# A Nanobody on the Strands of Peroxynitrite Isomerase

The surface we are looking at is a stretch of β-strands, with a few adjoining loop residues, on peroxynitrite isomerase from Actinomycetota. It mixes nonpolar side chains with polar and charged ones, and a nanobody covers it with its three binding loops, CDR1, CDR2 and CDR3.

Here is the target: MLDADSDDLRSGPDLHPALLSLLPLVGTWCGEGQVGYPTIEGQHYRQEVRFAHDGRPFLAYSASAVLLGPDGDVVRRSAREVGWWRAADGDRFEVLLAHPTGIVEIYLGTAAGPTSWELSTDVVVRTQTAKEVTANHRLYGIVDGALLYAVDMAAVGQPLQPHLSARLERTSG

And here is the starting binder: QLQLVESGGGLVQAGGSMRLSCAASRNDFYFRAGWHRQAPGKQRELVAKIIFVEIKYADSVKGRFTISRDNTKNTVYLQMNSLKVEDTAVYYCAAFDLDKAEDYWGQGTQVTVSS

Modelled complex:
């Protein structure tokens, strides 16, 4: 099967050895997150995040969200992002990320521990109509079997500061 | 709502030791938590932080200060040894509130090191 990715290490191709520091991420993760920022009223979302591979030295990454109302009902579809987490030297990796909002990013990443990963933007590029985003920083960690993350953002004249966080449970992989 | 309560500050002689505590109203110290300080006339600076399992220290305190965490008590500690007059500052606890995607700060506790 061409272009088929696996999020389950127990079947499909073996994970490429250069990805071993990213191995715990492989899978599909679902849960809830929060939006914060000085100029934004708080919002609540549900998200699915998937890390999959085809045996080559990169993970296929996707994340999709819906906004939740006060009672937990889905209000509307929300943010999406797609890209790849690709192996580099040792515990280092790179993330290529594209957003329908008109933003493309390159991150430099490090596996900071066995189950923790830190990403900082090297390049942020925008379409003419996209909002100004100048930098992002992401922390990912697996704690008690859940994937947690925090995103800090610098945008529209604001310095780098907390923007997103989430707790996601593994549903496949 | 995350709330942070700092304690343990006060007056201490140079060369002495002091332990600061920061108790959180709930178990949010998994992610990131730490201590910052602000001396008179200076900007607030990082002292020590824990990010998941990693610990980072400012160069000025390495070998003298130790940060630790007790998740069963939702408390982060800063053990300060071999204190110097230059360590005099208001010390602030900070933690990340996962439920709101925000950093929260305590009110601060004064540490004064006399010569």
């Amino acid at each position: 099967m061409l272009d088929a990715d696996s999020d389950d290490l127990r079947s499909g191709p073996d994970l490429h050895p250069a990805l071993l520091s990213l191995l715990p991420l492989v899978g599909t993760w679902c849960g809830e997150g929060q939006v914060g920022y000085p100029t934004i009223e708080g919002q609540h979302y549900r998200q699915e995040v998937r890390f999959a591979h085809d045996g080559r030295p990169f993970l296929a990454y996707s994340a999709s969200a819906v906004l939740l109302g006060p009672d937990g009902d889905v209000v509307r579809r929300s943010a999406r992002e797609v890209g790849w987490w690709r192996a580099a030297d040792g515990d280092r990796f790179e993330v290529l990320l594209a957003h329908p909002t008109g933003i493309v990013e390159i991150y430099l990443g490090t596996a900071a521990g066995p189950t923790s990963w830190e990403l900082s933007t090297d390049v942020v590029v925008r379409t003419q109509t996209a909002k100004e985003v100048t930098a992002n920083h992401r922390l990912y960690g697996i704690v008690d079997g859940a994937l947690l993350y925090a995103v800090d953002m610098a945008a529209v004249g604001q310095p780098l500061q907390p923007h997103l966080s989430a707790r996601l449970e593994r549903t496949s992989g | 709502q995350l709330q942070l309560v700092e304690s343990g500050g006060g007056l201490v002689q140079a060369g002495g030791s002091m332990r600061l505590s920061c108790a959180a109203s709930r178990n949010d110290f998994y992610f990131r938590a730490g201590w910052h300080r602000q001396a008179p006339g200076k900007q607030r600076e990082l002292v020590a932080k824990i990010i998941f399992v990693e610990i980072k220290y400012a160069d000025s305190v390495k070998g003298r200060f130790t940060i630790s965490r007790d998740n069963t008590k939702n408390t982060v500690y800063l053990q300060m040894n071999s204190l110097k007059v230059e360590d005099t500052a208001v010390y602030y606890c900070a933690a990340f509130d996962l439920d709101k995607a925000e950093d929260y700060w305590g009110q601060g506790t004064q540490v004064t090191v006399s010569s």

The binder's CDR1 lies over target residues L139, L148 and A150. CDR2 reaches toward the target's A112 and S116, while CDR3 lies along its Q34, P162 and S165.

Each step makes a replacement in the binder and compares it with the parent sequence, our best design so far. All structures and changes in binding are predicted; none is measured.

## CDR3 beside the target's Q34

We begin in CDR3 with A101F, which underperforms badly in silico. The alanine rests against the target's Q34 and L164, whereas with phenylalanine the binder cannot be placed reliably. The likely reading is that a large ring does not fit where a methyl group sits.

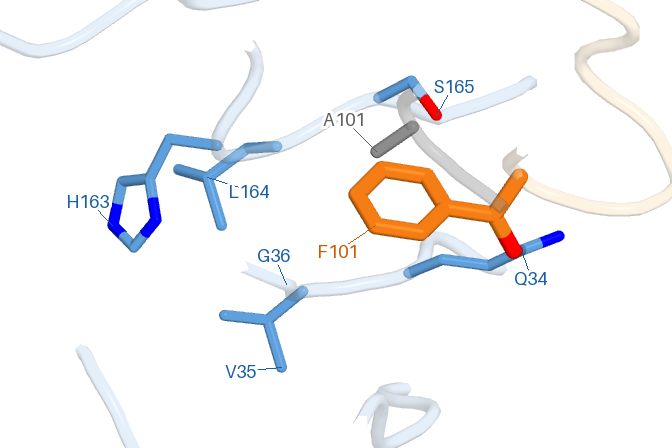
A101F is shown with the old side chain in gray, the new one in orange, and target residues including Q34 and L164 in blue. In every panel, a dashed line is a polar contact in that particular model; the text counts only contacts that most of the models share.

Next door, K100S ranks lower than the parent sequence. The lysine only grazes the target's Q34, yet serine leaves the modelled complex uncertain. So light a contact does not explain the result. We keep the lysine.

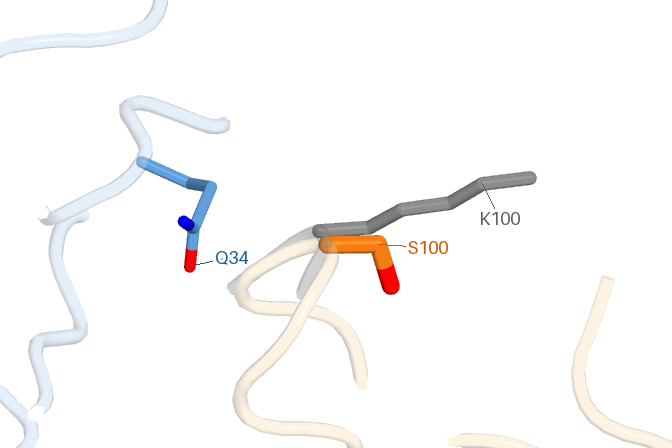
K100S appears beside target residue Q34.

## The CDR2 loop

For V53D, the predicted effect is positive. Neither valine nor aspartate holds a lasting contact with the target, although over in CDR3 the binder's L98 now leans on the target's R167. An exposed position may simply suit a charged side chain, but the local contacts offer no explanation. V53D joins the parent sequence.

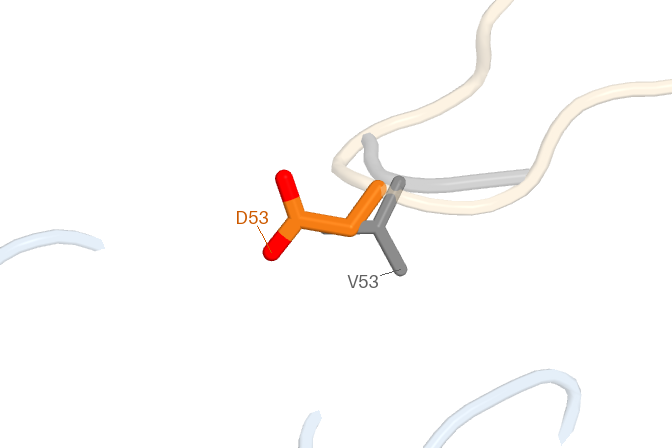
V53D is shown alone, with no target residue near enough to draw.

One position back, F52G ranks far lower. The phenylalanine spreads over the target's S116, Y140, G141 and V143, and with glycine no dependable arrangement emerges. Removing the ring probably uncovers that surface and loosens the loop as well.

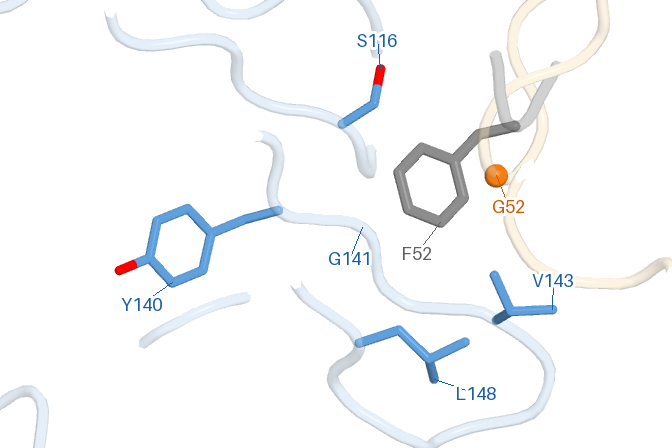
F52G is drawn with target residues S116, Y140, G141, V143 and L148.

## Around the target's A150 and P162

At the base of CDR3, F96Y ranks about level with the parent sequence. Either ring lies against the target's A150, P162 and S165, so the added hydroxyl seems to be tolerated without contributing. Phenylalanine stays.

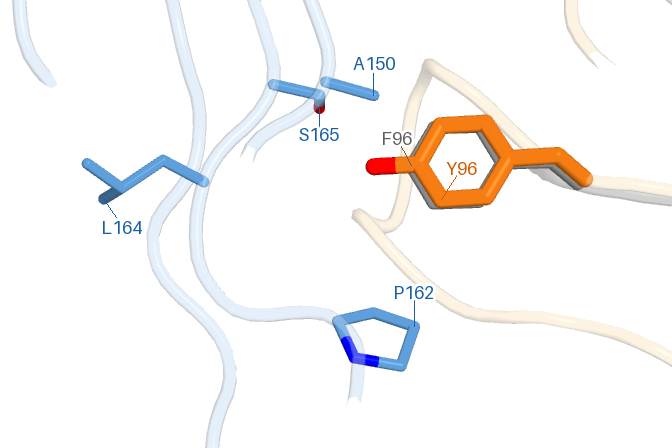
F96Y sits among target residues A150, P162, L164 and S165.

At the other end of that loop, D103P has a strongly negative predicted effect. The aspartate rests on the target's P162, while the proline variant finds no well-defined placement. Proline restricts the backbone and removes a charge, and either could disturb the shape of CDR3.

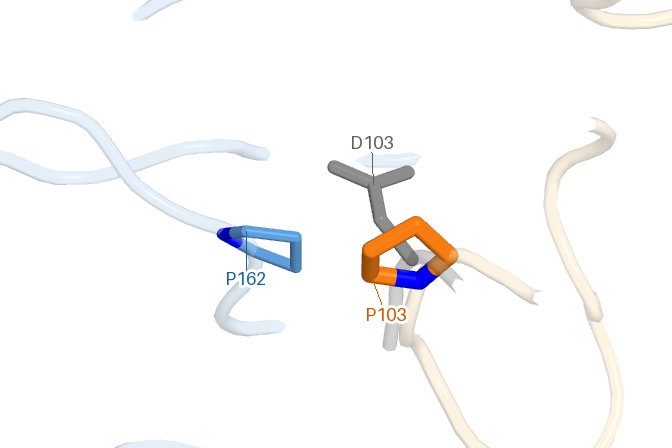
D103P is shown next to target residue P162.

In CDR1, F31G underperforms by a wide margin in silico. This ring covers the target's L139, L148, Y149 and A150, and without it the prediction becomes unreliable. Burying such a nonpolar patch is generally favorable, and glycine presumably leaves it bare.

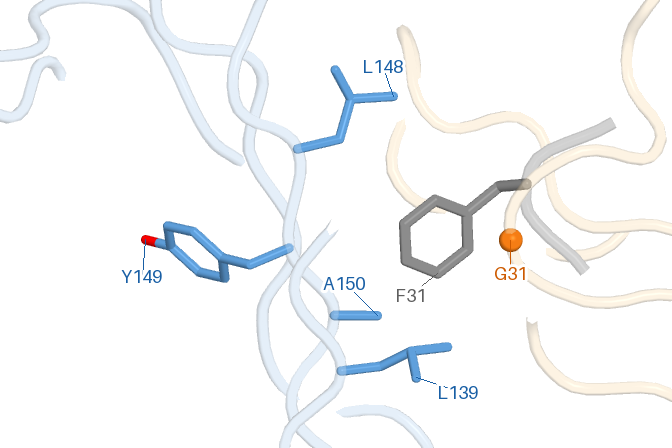
F31G faces target residues L139, L148, Y149 and A150.

## The target's L164 and D152

Back in CDR3, A101W ranks far below the parent sequence. Alanine's fit against the target's Q34 and L164 gives way to a complex we cannot trust. As with phenylalanine, the side chain appears too large for the space.

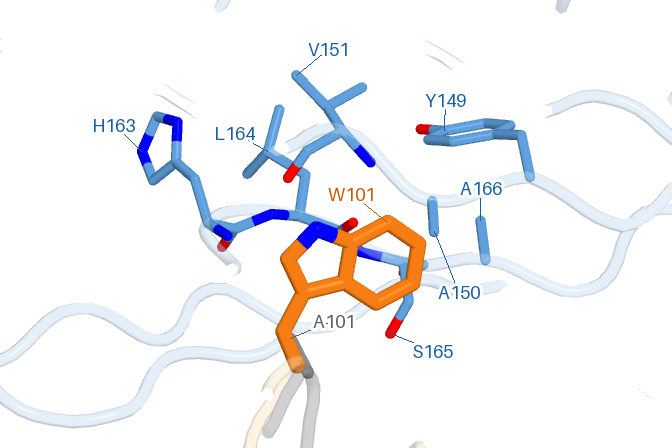
A101W is laid onto the parent's pose, near target residues including A150, L164 and S165.

The next step is R32Y in CDR1, and its predicted effect is sharply negative. Arginine forms a salt bridge with the target's D152; with tyrosine, the binder's position is unresolved. A neutral ring cannot supply that charge pairing, which plausibly accounts for the loss.

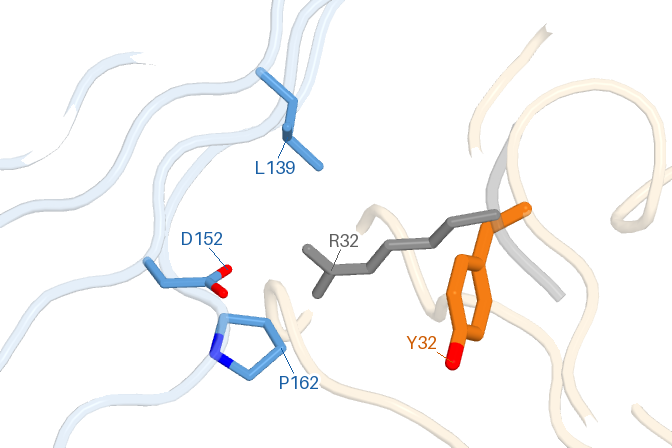
R32Y is overlaid on the parent's pose, with target residues L139, D152 and P162.

Now take A101H, which underperforms in silico. The binder shifts, and histidine trades alanine's contacts for the target's A150, V151, D152 and P162, hydrogen bonding to D152 and the backbone of L164. The binder's D53 reaches the target's V143 and hydrogen bonds to the backbone of D144, though this brings like charges together.

Meanwhile, the binder's R32 loses its salt bridge, and its I51 and F96 come away from the target's L139 and P162, respectively. Making room for histidine seems to cost more than the new contacts return.

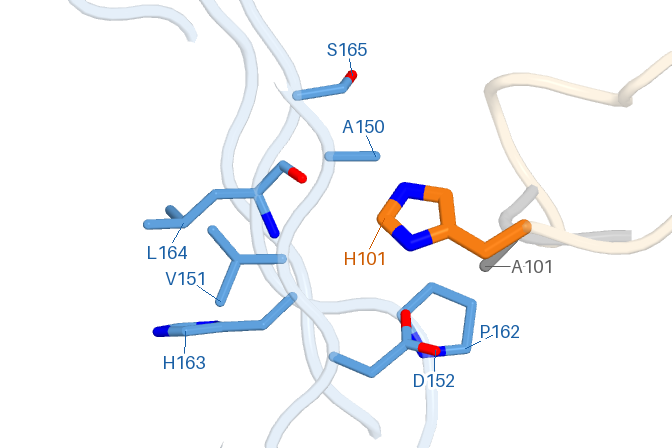
A101H is shown with the old binder laid onto the new pose, near target residues including D152, P162 and L164.

## CDR3 along the target's P162 to R167

D103Y ranks much lower. In place of aspartate's contact with the target's P162, we get no credible model of the complex. Since proline also fares poorly, the loop may depend on something aspartate itself provides.

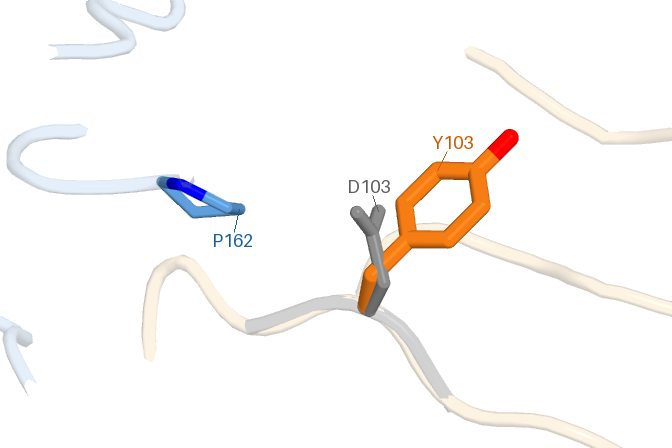
D103Y is superimposed on the parent's pose beside target residue P162.

With F96S, the predicted effect is large and negative. The ring that meets the target's A150, P162 and S165 is gone, and the placement becomes doubtful. Tyrosine is tolerated here and serine is not, which suggests a need for a broad aromatic surface.

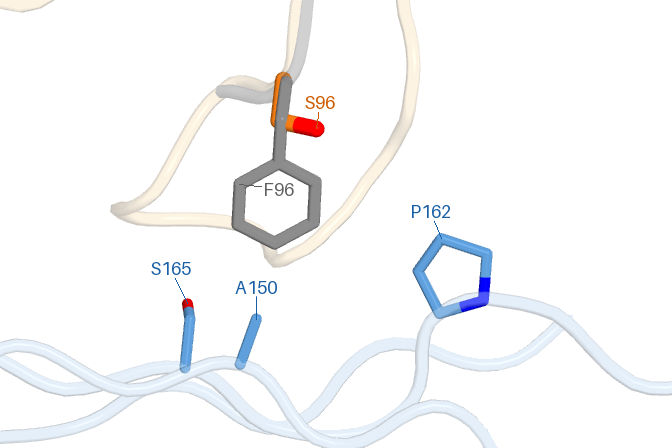
F96S is laid onto the parent's pose, with target residues A150, P162 and S165.

The predicted effect of D99E is roughly neutral. Both acids just brush the target's Q34, so the extra length apparently matters little. The binder's L98 slips off the target's R167 without an evident penalty. We stay with aspartate.

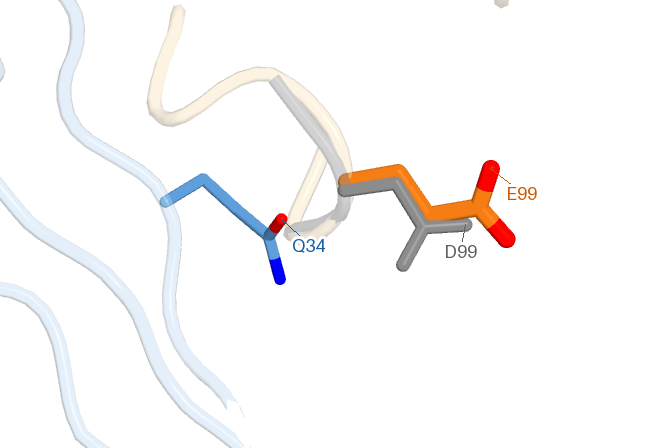
D99E appears with target residue Q34.

Its neighbor, L98E, ranks lower. Leucine nestles against the target's L148, S165 and R167. Glutamate keeps the backbone hydrogen bond to S165 and forms a salt bridge with R167, but gives up the packing. Although the binder's F52 also picks up the target's L139, the gains seem not to repay the lost nonpolar contact.

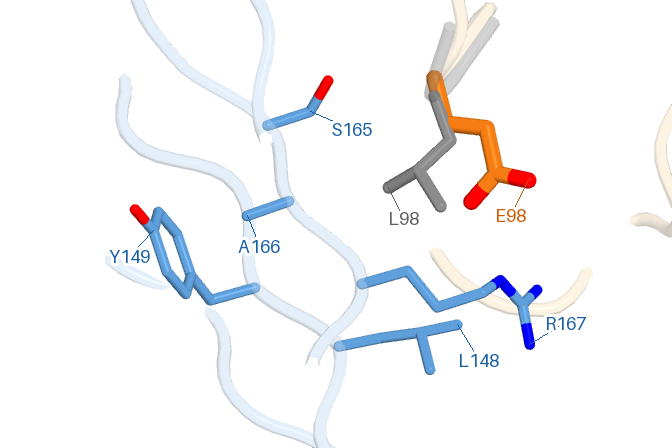
L98E is drawn with target residues including L148, S165 and R167.

E102K outperforms the parent sequence in silico. Glutamate and lysine both merely skim the target's P162, so direct contacts do not tell us why. The target is acidic overall, and reversing this charge may help at longer range. The parent sequence now carries V53D+E102K.

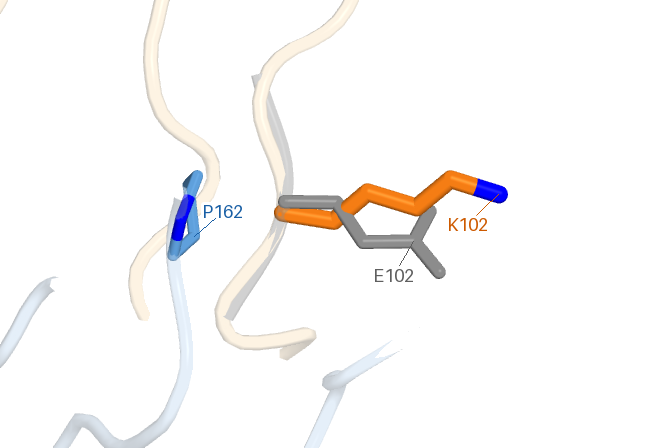
E102K lies near target residue P162.

For A101G, the predicted effect is negative. In the current parent, alanine fits against the target's Q34 and L164 and makes a backbone hydrogen bond to S165. Glycine has only glancing contact with Q34, P162 and S165, and the binder's D103 lifts off P162. Taken with the larger replacements, this suggests a space that a methyl group fills well.

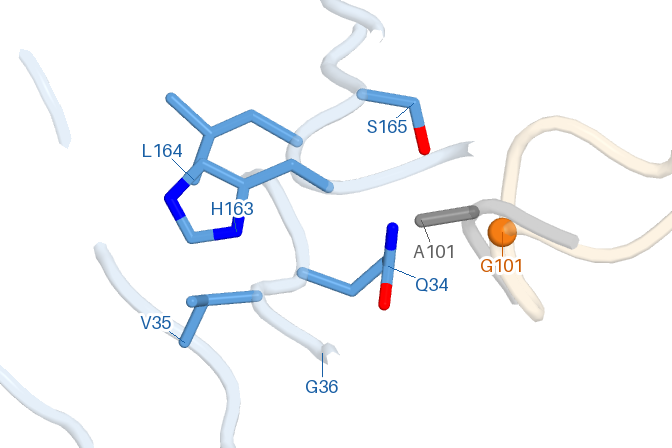
A101G is shown among target residues including Q34, L164 and S165.

D103A underperforms in silico. Aspartate's contact with the target's P162 fades to a light touch, and the binder's E54 comes close to the target's like-charged E118. Alanine may lose what aspartate contributes while disturbing the loop less than proline or tyrosine does.

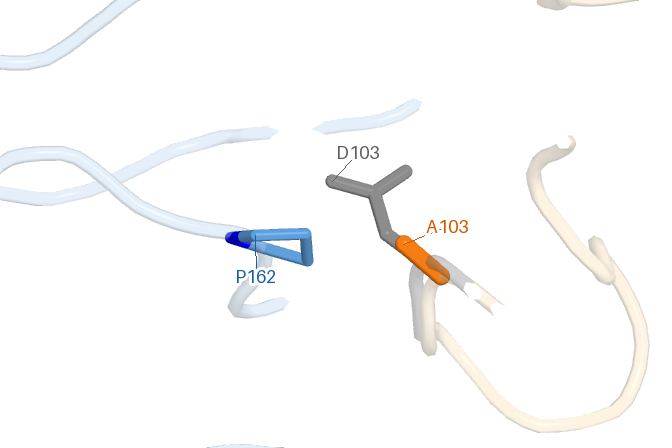
D103A is pictured with target residue P162.

## CDR2 beside the target's L139

I51F ranks higher than the parent sequence. Isoleucine meets the target's L139, and phenylalanine keeps that contact while extending to A112 and S116. The binder's R32 also settles against L139, and its L98 adds a backbone hydrogen bond to the target's Q34.

Against this, the binder's F52 leaves the target's Y140, and its E54 approaches the target's negative E118. The broader coverage appears to outweigh these costs, and we keep the replacement.

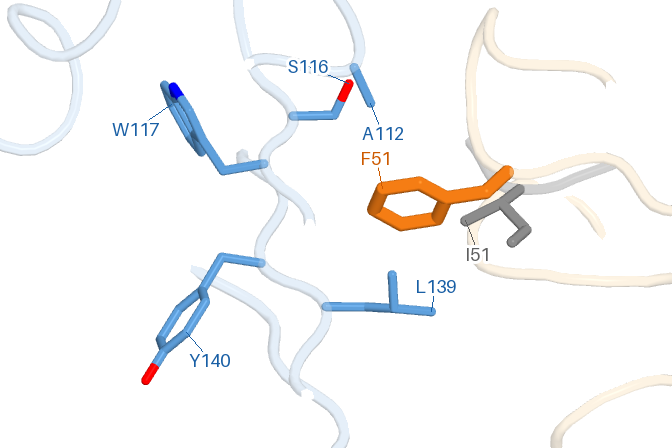
I51F is drawn with target residues including A112, S116 and L139.

## The whole interface

The best design of the series carries I51F+V53D+E102K. It ranks far higher than the start, and its interface is predicted with confidence.

Its sequence is: QLQLVESGGGLVQAGGSMRLSCAASRNDFYFRAGWHRQAPGKQRELVAKIFFDEIKYADSVKGRFTISRDNTKNTVYLQMNSLKVEDTAVYYCAAFDLDKAKDYWGQGTQVTVSS

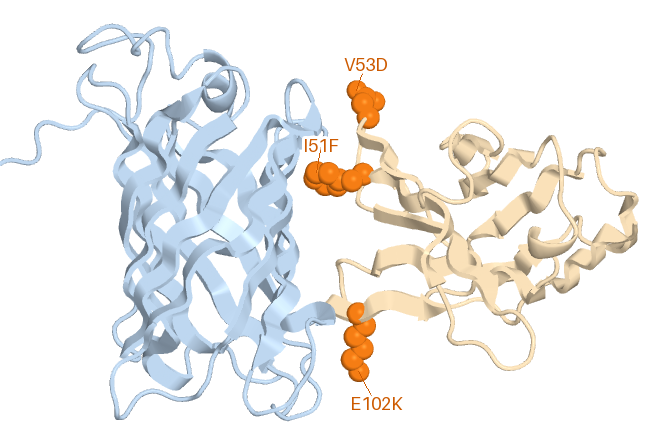
The final complex shows the target in pale blue and the binder in pale orange, with the side chains of I51F+V53D+E102K as orange spheres.

So what does this target want from a binder? The predictions favor large nonpolar side chains laid across its strands: F31 over the target's L139 and L148, F51 and F52 around its S116, phenylalanine or tyrosine at 96 over its A150 and P162, and L98 beside its L148. At binder position 101 they favor alanine over both glycine and the larger rings.

They also favor R32 paired with the target's D152. The binder's K56 makes a modelled salt bridge with the target's E118, though no step tests it. At the margins, the preferred binder residues are D53, K100, K102 and D103, for reasons the contacts largely leave open.

By these predictions, the things to avoid are stripping the rings from 31, 52 or 96, crowding 101, removing the charge at 32, putting proline or tyrosine at 103, and trading the packing of L98 for a salt bridge.